Scientist: The target is a four-helix bundle protein from the Patescibacteria group, and the site lies largely along its helices.

Target sequence: MKKIFRFREWPVYQEALNFRNWVIENIVPLIPEEERYELTSQLKRALNSIILNIAEGAYRISDKDFAHFLNNSVTSLNEAVACFDICLKDKYINKNLHAEAITLSNNLAKQLIAFHKSLMR

Starting minibinder: QETIAELSERMEGLPLEPPNDFLEQSEEIIAVPDASEATKRHARRSAAYQRRHMAENGIPERPRR

This is the structural model for those sequences.
């Protein structure tokens, strides 16, 4: 039997899921309840969009079309980073946790950009 | 709309992800004494996945320097 939905085996896809889990477990609980429908909602949407754009691009016929979706994943990751910056400025998270979030963000971004570049000739 | 057969055929033509350095990055995080335990757990999870993925796909665990 041939496997289907093989994009799920891409290292970048699994890393994006793992990154989302880390943010949900370690950042989101520190955001005040008053942010539930504002900052928290925006952050969760950005995290989901990173993953959903990888999946949506996965079976596009055109490499350039797929690359467009990977660019959208990078854009969504930038939104998550902006949310982390807001969390730091509003003192929901300390500078050490913020630095760890940025490190994990950079690691994921590096591979998303590399994948995007590999599709552009 | 595309048939199941046509969709299945496109799924077989999935692009290859280029080489990544997630394993190296994870090992660097684990080696930092002051990194939080939560972040070290994340790095260990990433490293474990990368090692399994490399083994399953015949990819050498240590990329060329």

How do the two meet?

Colleague: The binder's first helix and following loop lie by the target's N-terminal segment, while its third helix crosses target Asn18, Trp22 and Glu100. All structures here, and all verdicts on whether a mutation helps or hurts binding, are computed rather than measured. Each variant is compared with the baseline, the best design so far.

Scientist: What happens with H42F and H53F in the third helix?

Colleague: The variant scores below the baseline. Phe42 keeps histidine's contacts with target Asn18, Trp22 and Leu104, adding Glu15 and Phe19. Phe53 gains target Trp10 but cannot make histidine's hydrogen bond to the Glu9 backbone. Binder Glu17 also loses its bond to target Gln111, so polar losses may outweigh the added packing.

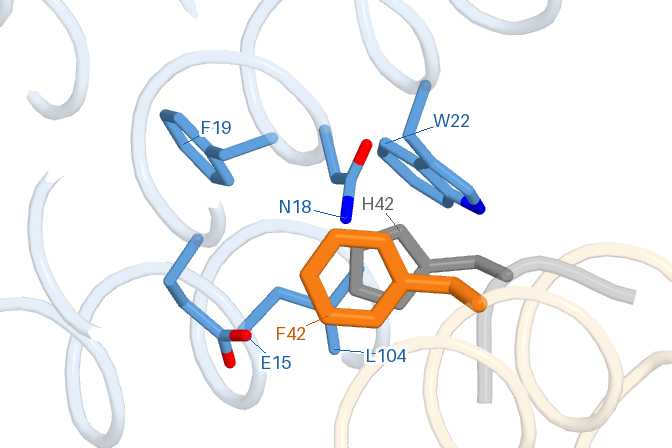
H42F beside target Asn18, Trp22 and Leu104, with the old side chain gray, the new one orange and target residues blue. Dashes in these pictures mark polar contacts in a single prediction; only those that persist from model to model count as bonds in the text.

Scientist: And M11Y, E17L and A38L?

Colleague: They are predicted to be severely damaging, with no reliable placement of the binder. Met11 lay against target Ile4, Phe5 and Tyr59, while Ala38 made little contact. Loop residue Glu17 hydrogen-bonded to target Val12 and Gln111, which leucine's side chain cannot do, though the blame cannot be divided.

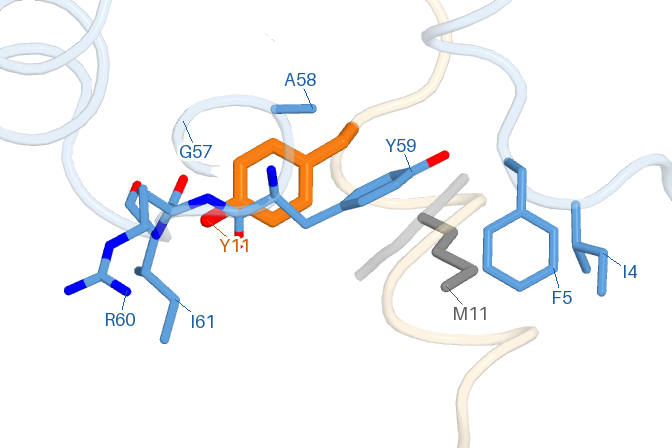
M11Y overlaid on the earlier pose, near target Ile4, Phe5 and Tyr59.

Scientist: What about R10L, E12T and E17M?

Colleague: That variant scores far below the baseline, and its position is uncertain. Arg10 had no lasting contact, but Glu12 formed a salt bridge with target Lys2. Removing that charge along with Glu17's hydrogen bonds is a plausible cause.

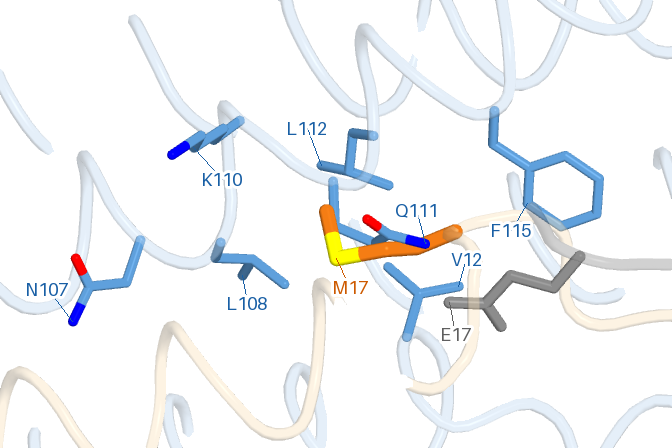
E17M overlaid on the earlier pose, near target Val12, Gln111 and Phe115.

Scientist: How do S8A, H42F and Y49W fare?

Colleague: They outperform the start in silico and become the baseline. Ala8, in the first helix, meets target Lys2, and Phe42 adds target Phe19 and a backbone hydrogen bond to Asn18. Trp49 trades tyrosine's bond to target Glu9 for contact with Pro11, keeping Gln14. Broader nonpolar contact may explain their joint gain.

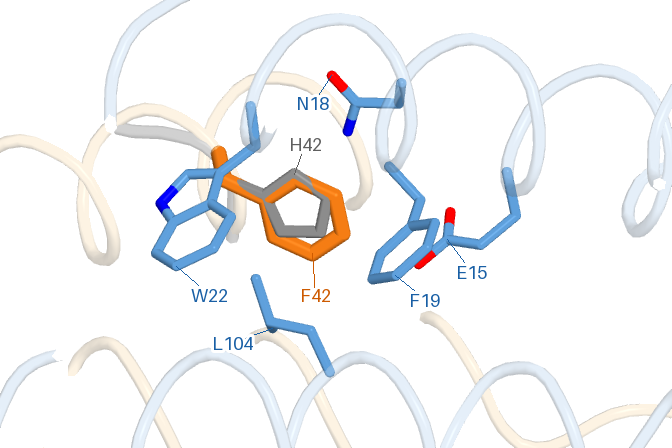
H42F among target Asn18, Phe19, Trp22 and Leu104.

Scientist: What do Q50H and H53F do?

Colleague: They are predicted to weaken binding greatly, leaving no dependable pose. Gln50 only grazed target Pro11 and Glu15, and His53 rested on Pro11. Such modest contacts do not explain so large a drop.

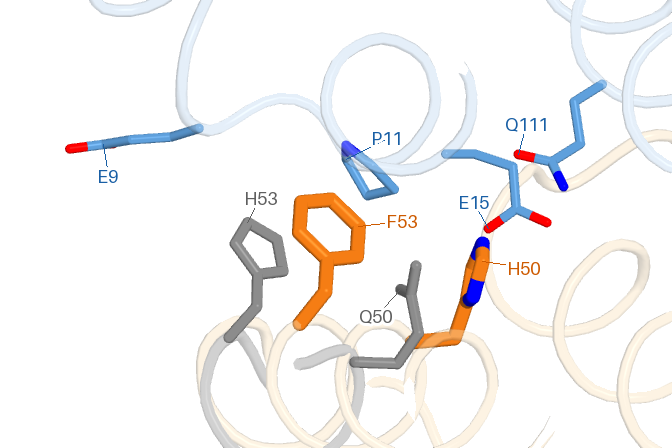
Q50H and H53F near target Glu9, Pro11 and Glu15.

Scientist: Consider A8R, F22Y and S36A.

Colleague: The variant is far inferior by the score and cannot be placed reliably. Arginine brings positive charge where Ala8 touched target Lys2. Tyrosine adds a hydroxyl where second-helix Phe22 nestled against target Pro11, Val12 and Leu108. Alanine removes the hydroxyl that loop residue Ser36 offered target Glu100. Any could contribute.

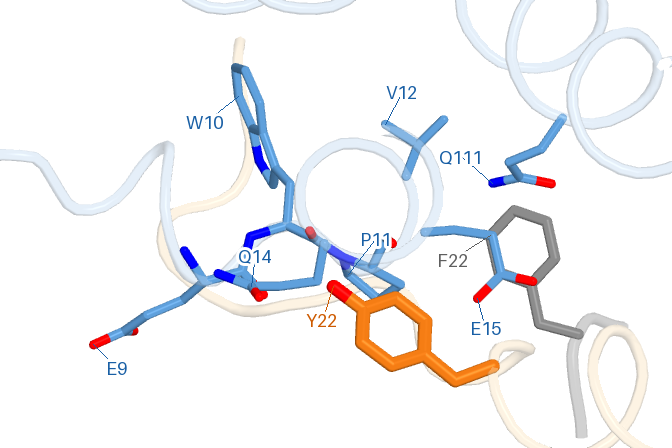
F22Y overlaid on the earlier pose, near target Pro11, Val12 and Gln111.

Scientist: And M11I, P18S and A38S?

Colleague: These are predicted to be advantageous and are carried forward. The pose shifts. Met11 had no consistent contact in the baseline, whereas Ile11 reaches target Thr103, Asn106 and Lys110. Ser18 gives up proline's contacts around target Phe115, and Ser38 hydrogen-bonds to target Asn26, which alanine only brushed. The binder's first helix leaves target Lys2 and now runs along Asn96, Ala99 and Glu100. No single mutation can be credited.

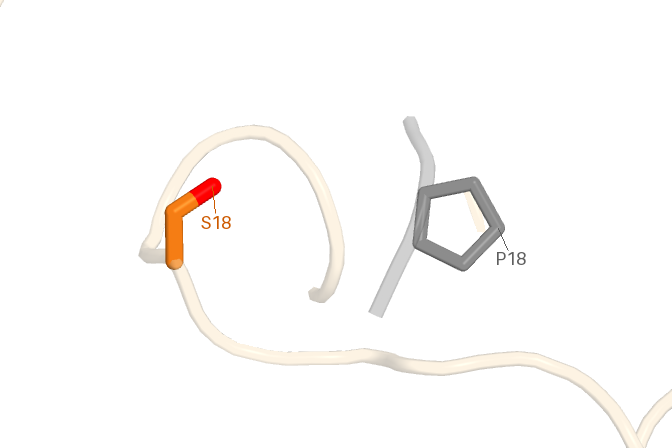
P18S with the old binder overlaid on the new pose and no target residue near enough to draw.

Scientist: What follows from L16K, F22M and H53N?

Colleague: The variant underperforms badly in silico, with no trustworthy pose. Leu16 and Phe22 both leaned on target Lys110, and His53 on Pro11. A new lysine may repel target Lys110, while the other mutations remove rings from the interface.

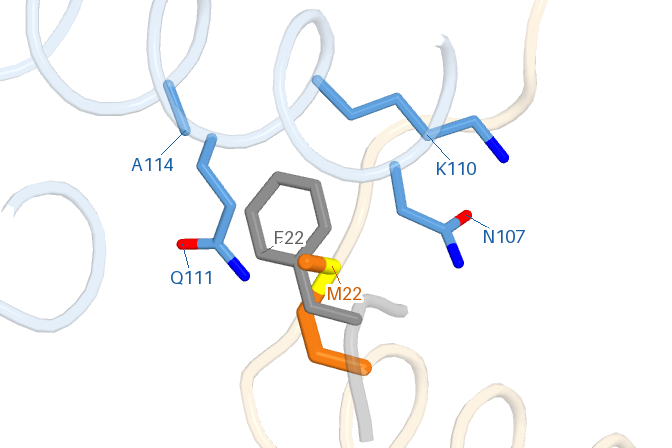
F22M near target Lys110, Gln111 and Ala114.

Scientist: How about I11L, L14K and H53D?

Colleague: They score far below the baseline. Leu11 and Lys14 keep their backbone bonds to target Lys110, and Asp53 still touches target Pro11. However, Leu11 loses isoleucine's packing against target Thr103 and Asn106, and binder Gln50 loses target Pro11 and Gln111. Side-chain shape may matter even when backbone bonds survive.

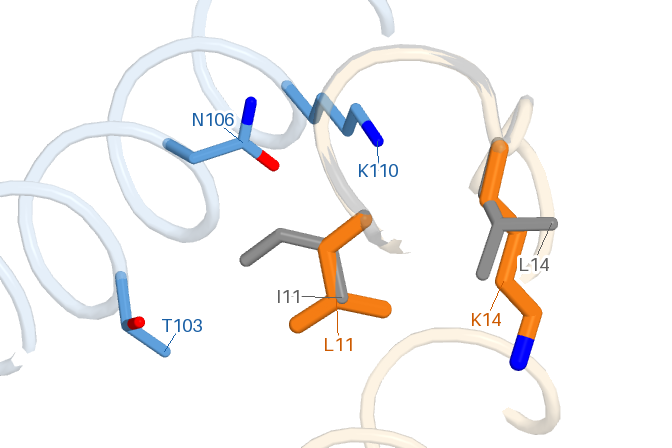
I11L and L14K near target Thr103, Asn106 and Lys110.

Scientist: What of F22V with A35N?

Colleague: The pair is predicted to be very damaging, and the pose is unresolved. Ala35 scarcely met target Glu100, but Phe22 covered target Lys110, Gln111 and Ala114. Valine is probably too short to span that surface.

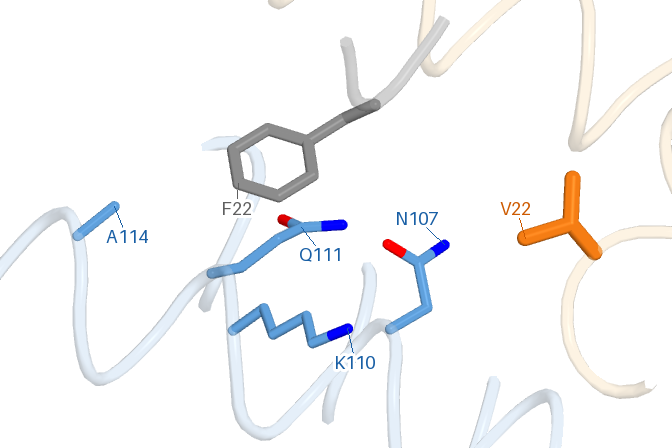
F22V overlaid on the earlier pose, near target Lys110, Gln111 and Ala114.

Scientist: And L14K, E17Q and T39S?

Colleague: That combination is much inferior by the score and yields no credible pose. Leu14 bonded through its backbone to target Lys110. Glutamine removes the charge behind Glu17's salt bridge to target Lys117. Thr39, in the third helix, hydrogen-bonded to target Trp22 and Glu100; serine keeps the hydroxyl but lacks the methyl that may orient it.

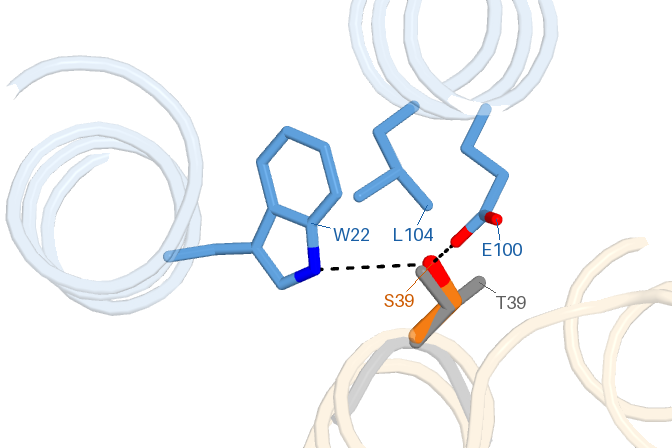
T39S beside target Trp22, Glu100 and Leu104.

Scientist: What does E17V do alongside A35N?

Colleague: Together they are predicted to weaken binding sharply, and placement is uncertain. Valine cannot pair with target Lys117 as Glu17 did. Still, both variants carrying A35N fall steeply, so that loop position could matter despite its faint contact.

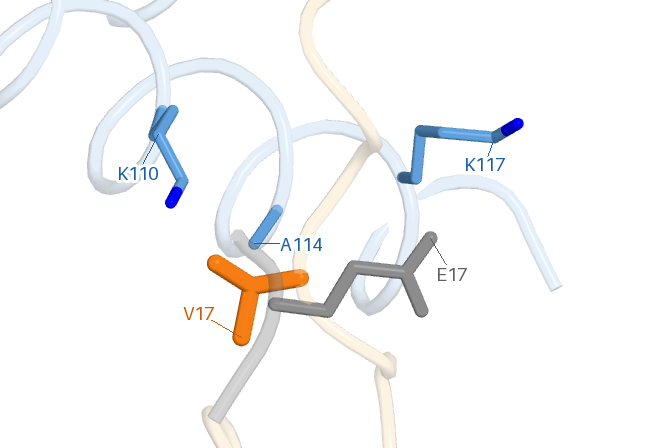
E17V near target Lys110, Ala114 and Lys117.

Scientist: Take A8S, S36N and T39S.

Colleague: This variant scores far below the baseline, without a settled pose. Ala8 sat against target Ala99, while Ser36 and Thr39 both hydrogen-bonded to target Glu100. Their replacements can also donate hydrogen bonds, suggesting that geometry matters as well as polarity.

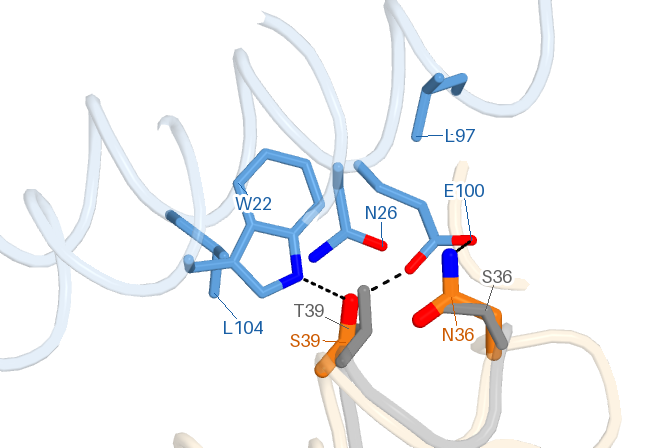
T39S and S36N near target Trp22, Asn26 and Glu100.

Scientist: How do D34G, S38A and F42S compare?

Colleague: They underperform heavily in silico. Binder position 34 stays peripheral, but Ala38 loses the bond to target Asn26. Ser42 bonds to target Asn18 while abandoning phenylalanine's packing, including Trp22 and Leu104, and the binder's first helix sheds contacts too. Serine seems too small to cover that hydrophobic patch.

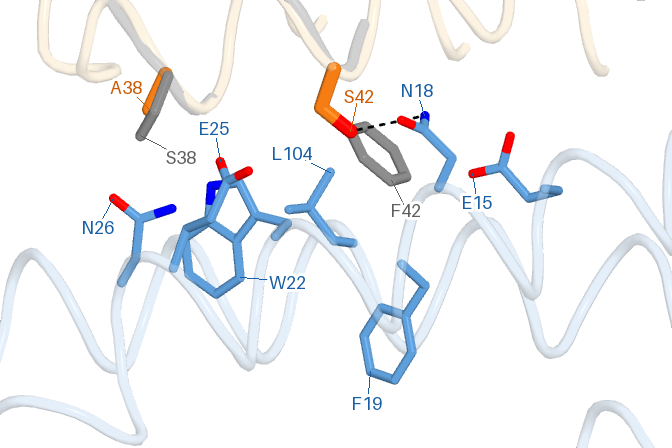
F42S and S38A near target Asn18, Trp22, Asn26 and Leu104.

Scientist: What about E12N, S36A and W49Y?

Colleague: They are predicted to be strongly damaging. Asn12, like glutamate, hardly reaches the target. Ala36 keeps the backbone bond to target Glu100 but loses the side-chain one. Tyr49 gains a hydrogen bond to target Gln14 and loses tryptophan's contact with Glu9. Either loss could be costly.

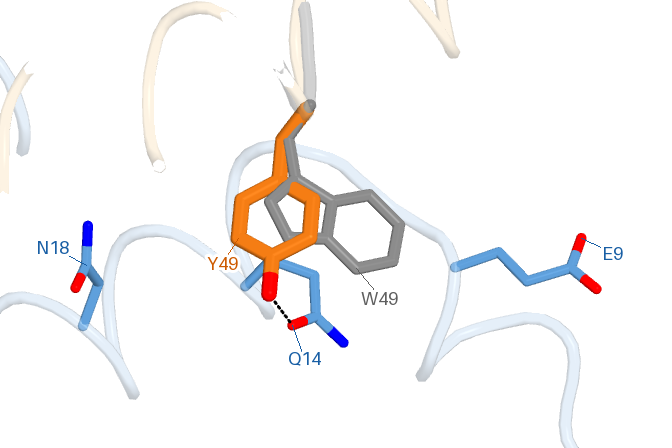
W49Y near target Glu9, Gln14 and Asn18.

Scientist: And E12M with Q50H?

Colleague: The variant is superior by the score and becomes the baseline. Where Glu12 only skimmed the surface, Met12 lies against target Asn106 and makes a backbone bond to Lys110. The binder's first helix exchanges some contacts for new ones with target Ile102 and Thr103. His50 loses glutamine's hold on target Pro11 and Gln111, so first-helix packing may supply the gain, though neither mutation is tested alone.

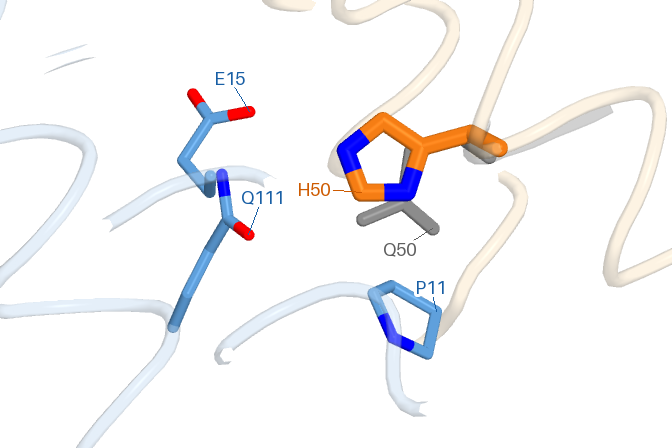
Q50H near target Pro11, Glu15 and Gln111.

Scientist: What comes of Q25I and F42Q?

Colleague: They are predicted to strengthen binding, and both are kept. Ile25, in the second helix, rests on target Asn107, which glutamine hardly reached. Gln42 loses target Phe19 but retains Asn18, Trp22 and Leu104 and hydrogen-bonds to Glu15. Glutamine appears long enough to pack while offering a polar tip. Binder His50 also gains a bond to target Gln111.

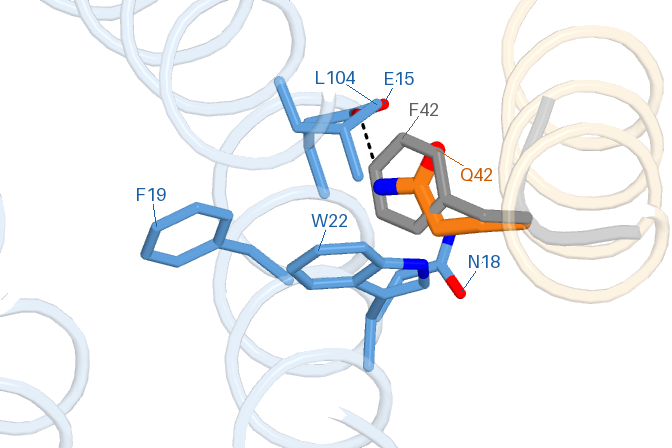
F42Q among target Glu15, Asn18, Trp22 and Leu104.

Scientist: How about A8L, E17D and S38D?

Colleague: They score far below the baseline, with no reliable pose. Ala8 fitted against target Ile102 and Thr103, where leucine may be too bulky. Asp17 shortens the reach toward target Lys117, and Asp38 replaces the hydroxyl bonded to target Asn26 with a charge that nearby Glu25 might repel.

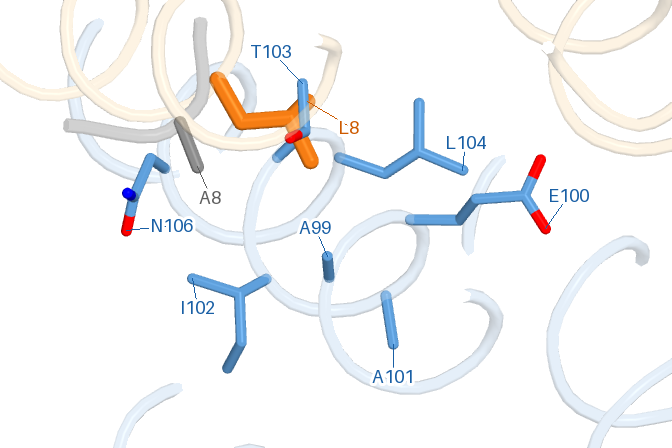
A8L overlaid on the earlier pose, near target Ile102, Thr103 and Asn106.

Scientist: And M12H with T39D?

Colleague: The pair is predicted to be highly damaging, leaving the arrangement uncertain. Histidine replaces the flexible Met12 against target Asn106. Aspartate puts negative charge where Thr39 bonded to target Trp22 and Glu100, probably repelling the latter.

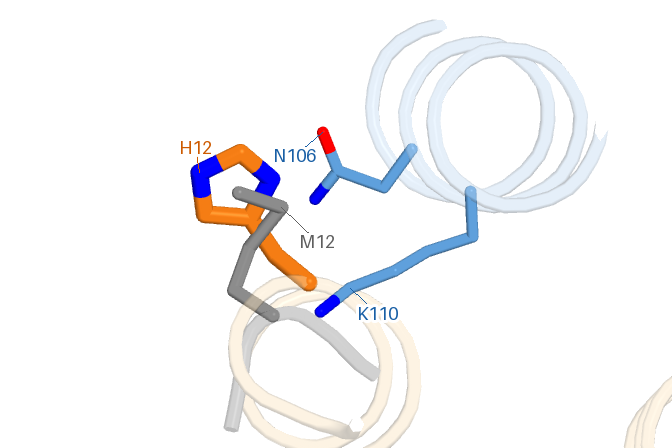
M12H overlaid on the earlier pose, near target Asn106 and Lys110.

Scientist: Which design is best overall?

Colleague: The one carrying S8A, M11I, E12M, P18S, Q25I, A38S, H42Q, Y49W and Q50H. It scores far above the start, and its interface is predicted with confidence.

Final sequence: QETIAELAERIMGLPLESPNDFLEISEEIIAVPDASESTKRQARRSAAWHRRHMAENGIPERPRR

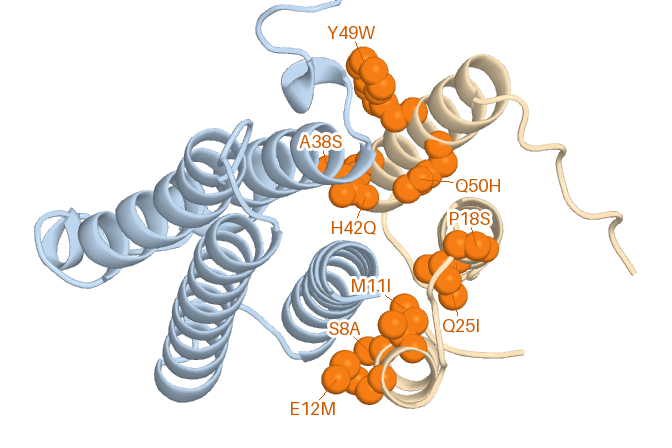
The final complex, with the target pale blue, the binder pale orange and side chains that differ from the start as orange spheres.

Scientist: So what does this target want from a binder?

Colleague: The predictions favor nonpolar side chains along the target helix from Ala99 to Ala114: binder Ile4, Leu7, a small Ala8, Ile11 and Met12, joined by Ile25 and the ring of Phe22. They also favor an acidic Glu17 opposite target Lys117.

Elsewhere they favor well-placed hydrogen bonds: binder Ser36 and Thr39 to target Glu100, Thr39 to target Trp22, and Ser38 to target Asn26. Binder position 42 suits a side chain long enough to reach target Trp22 and Leu104, such as glutamine or phenylalanine, while the rings of binder Trp49 and His53 cover target Gln14 and Pro11.

They disfavor variants that shrink binder positions 22 or 42, replace Glu17 or His53, disturb those hydroxyls, or bring like charges together. Because the mutations come in groups, each preference remains an inference.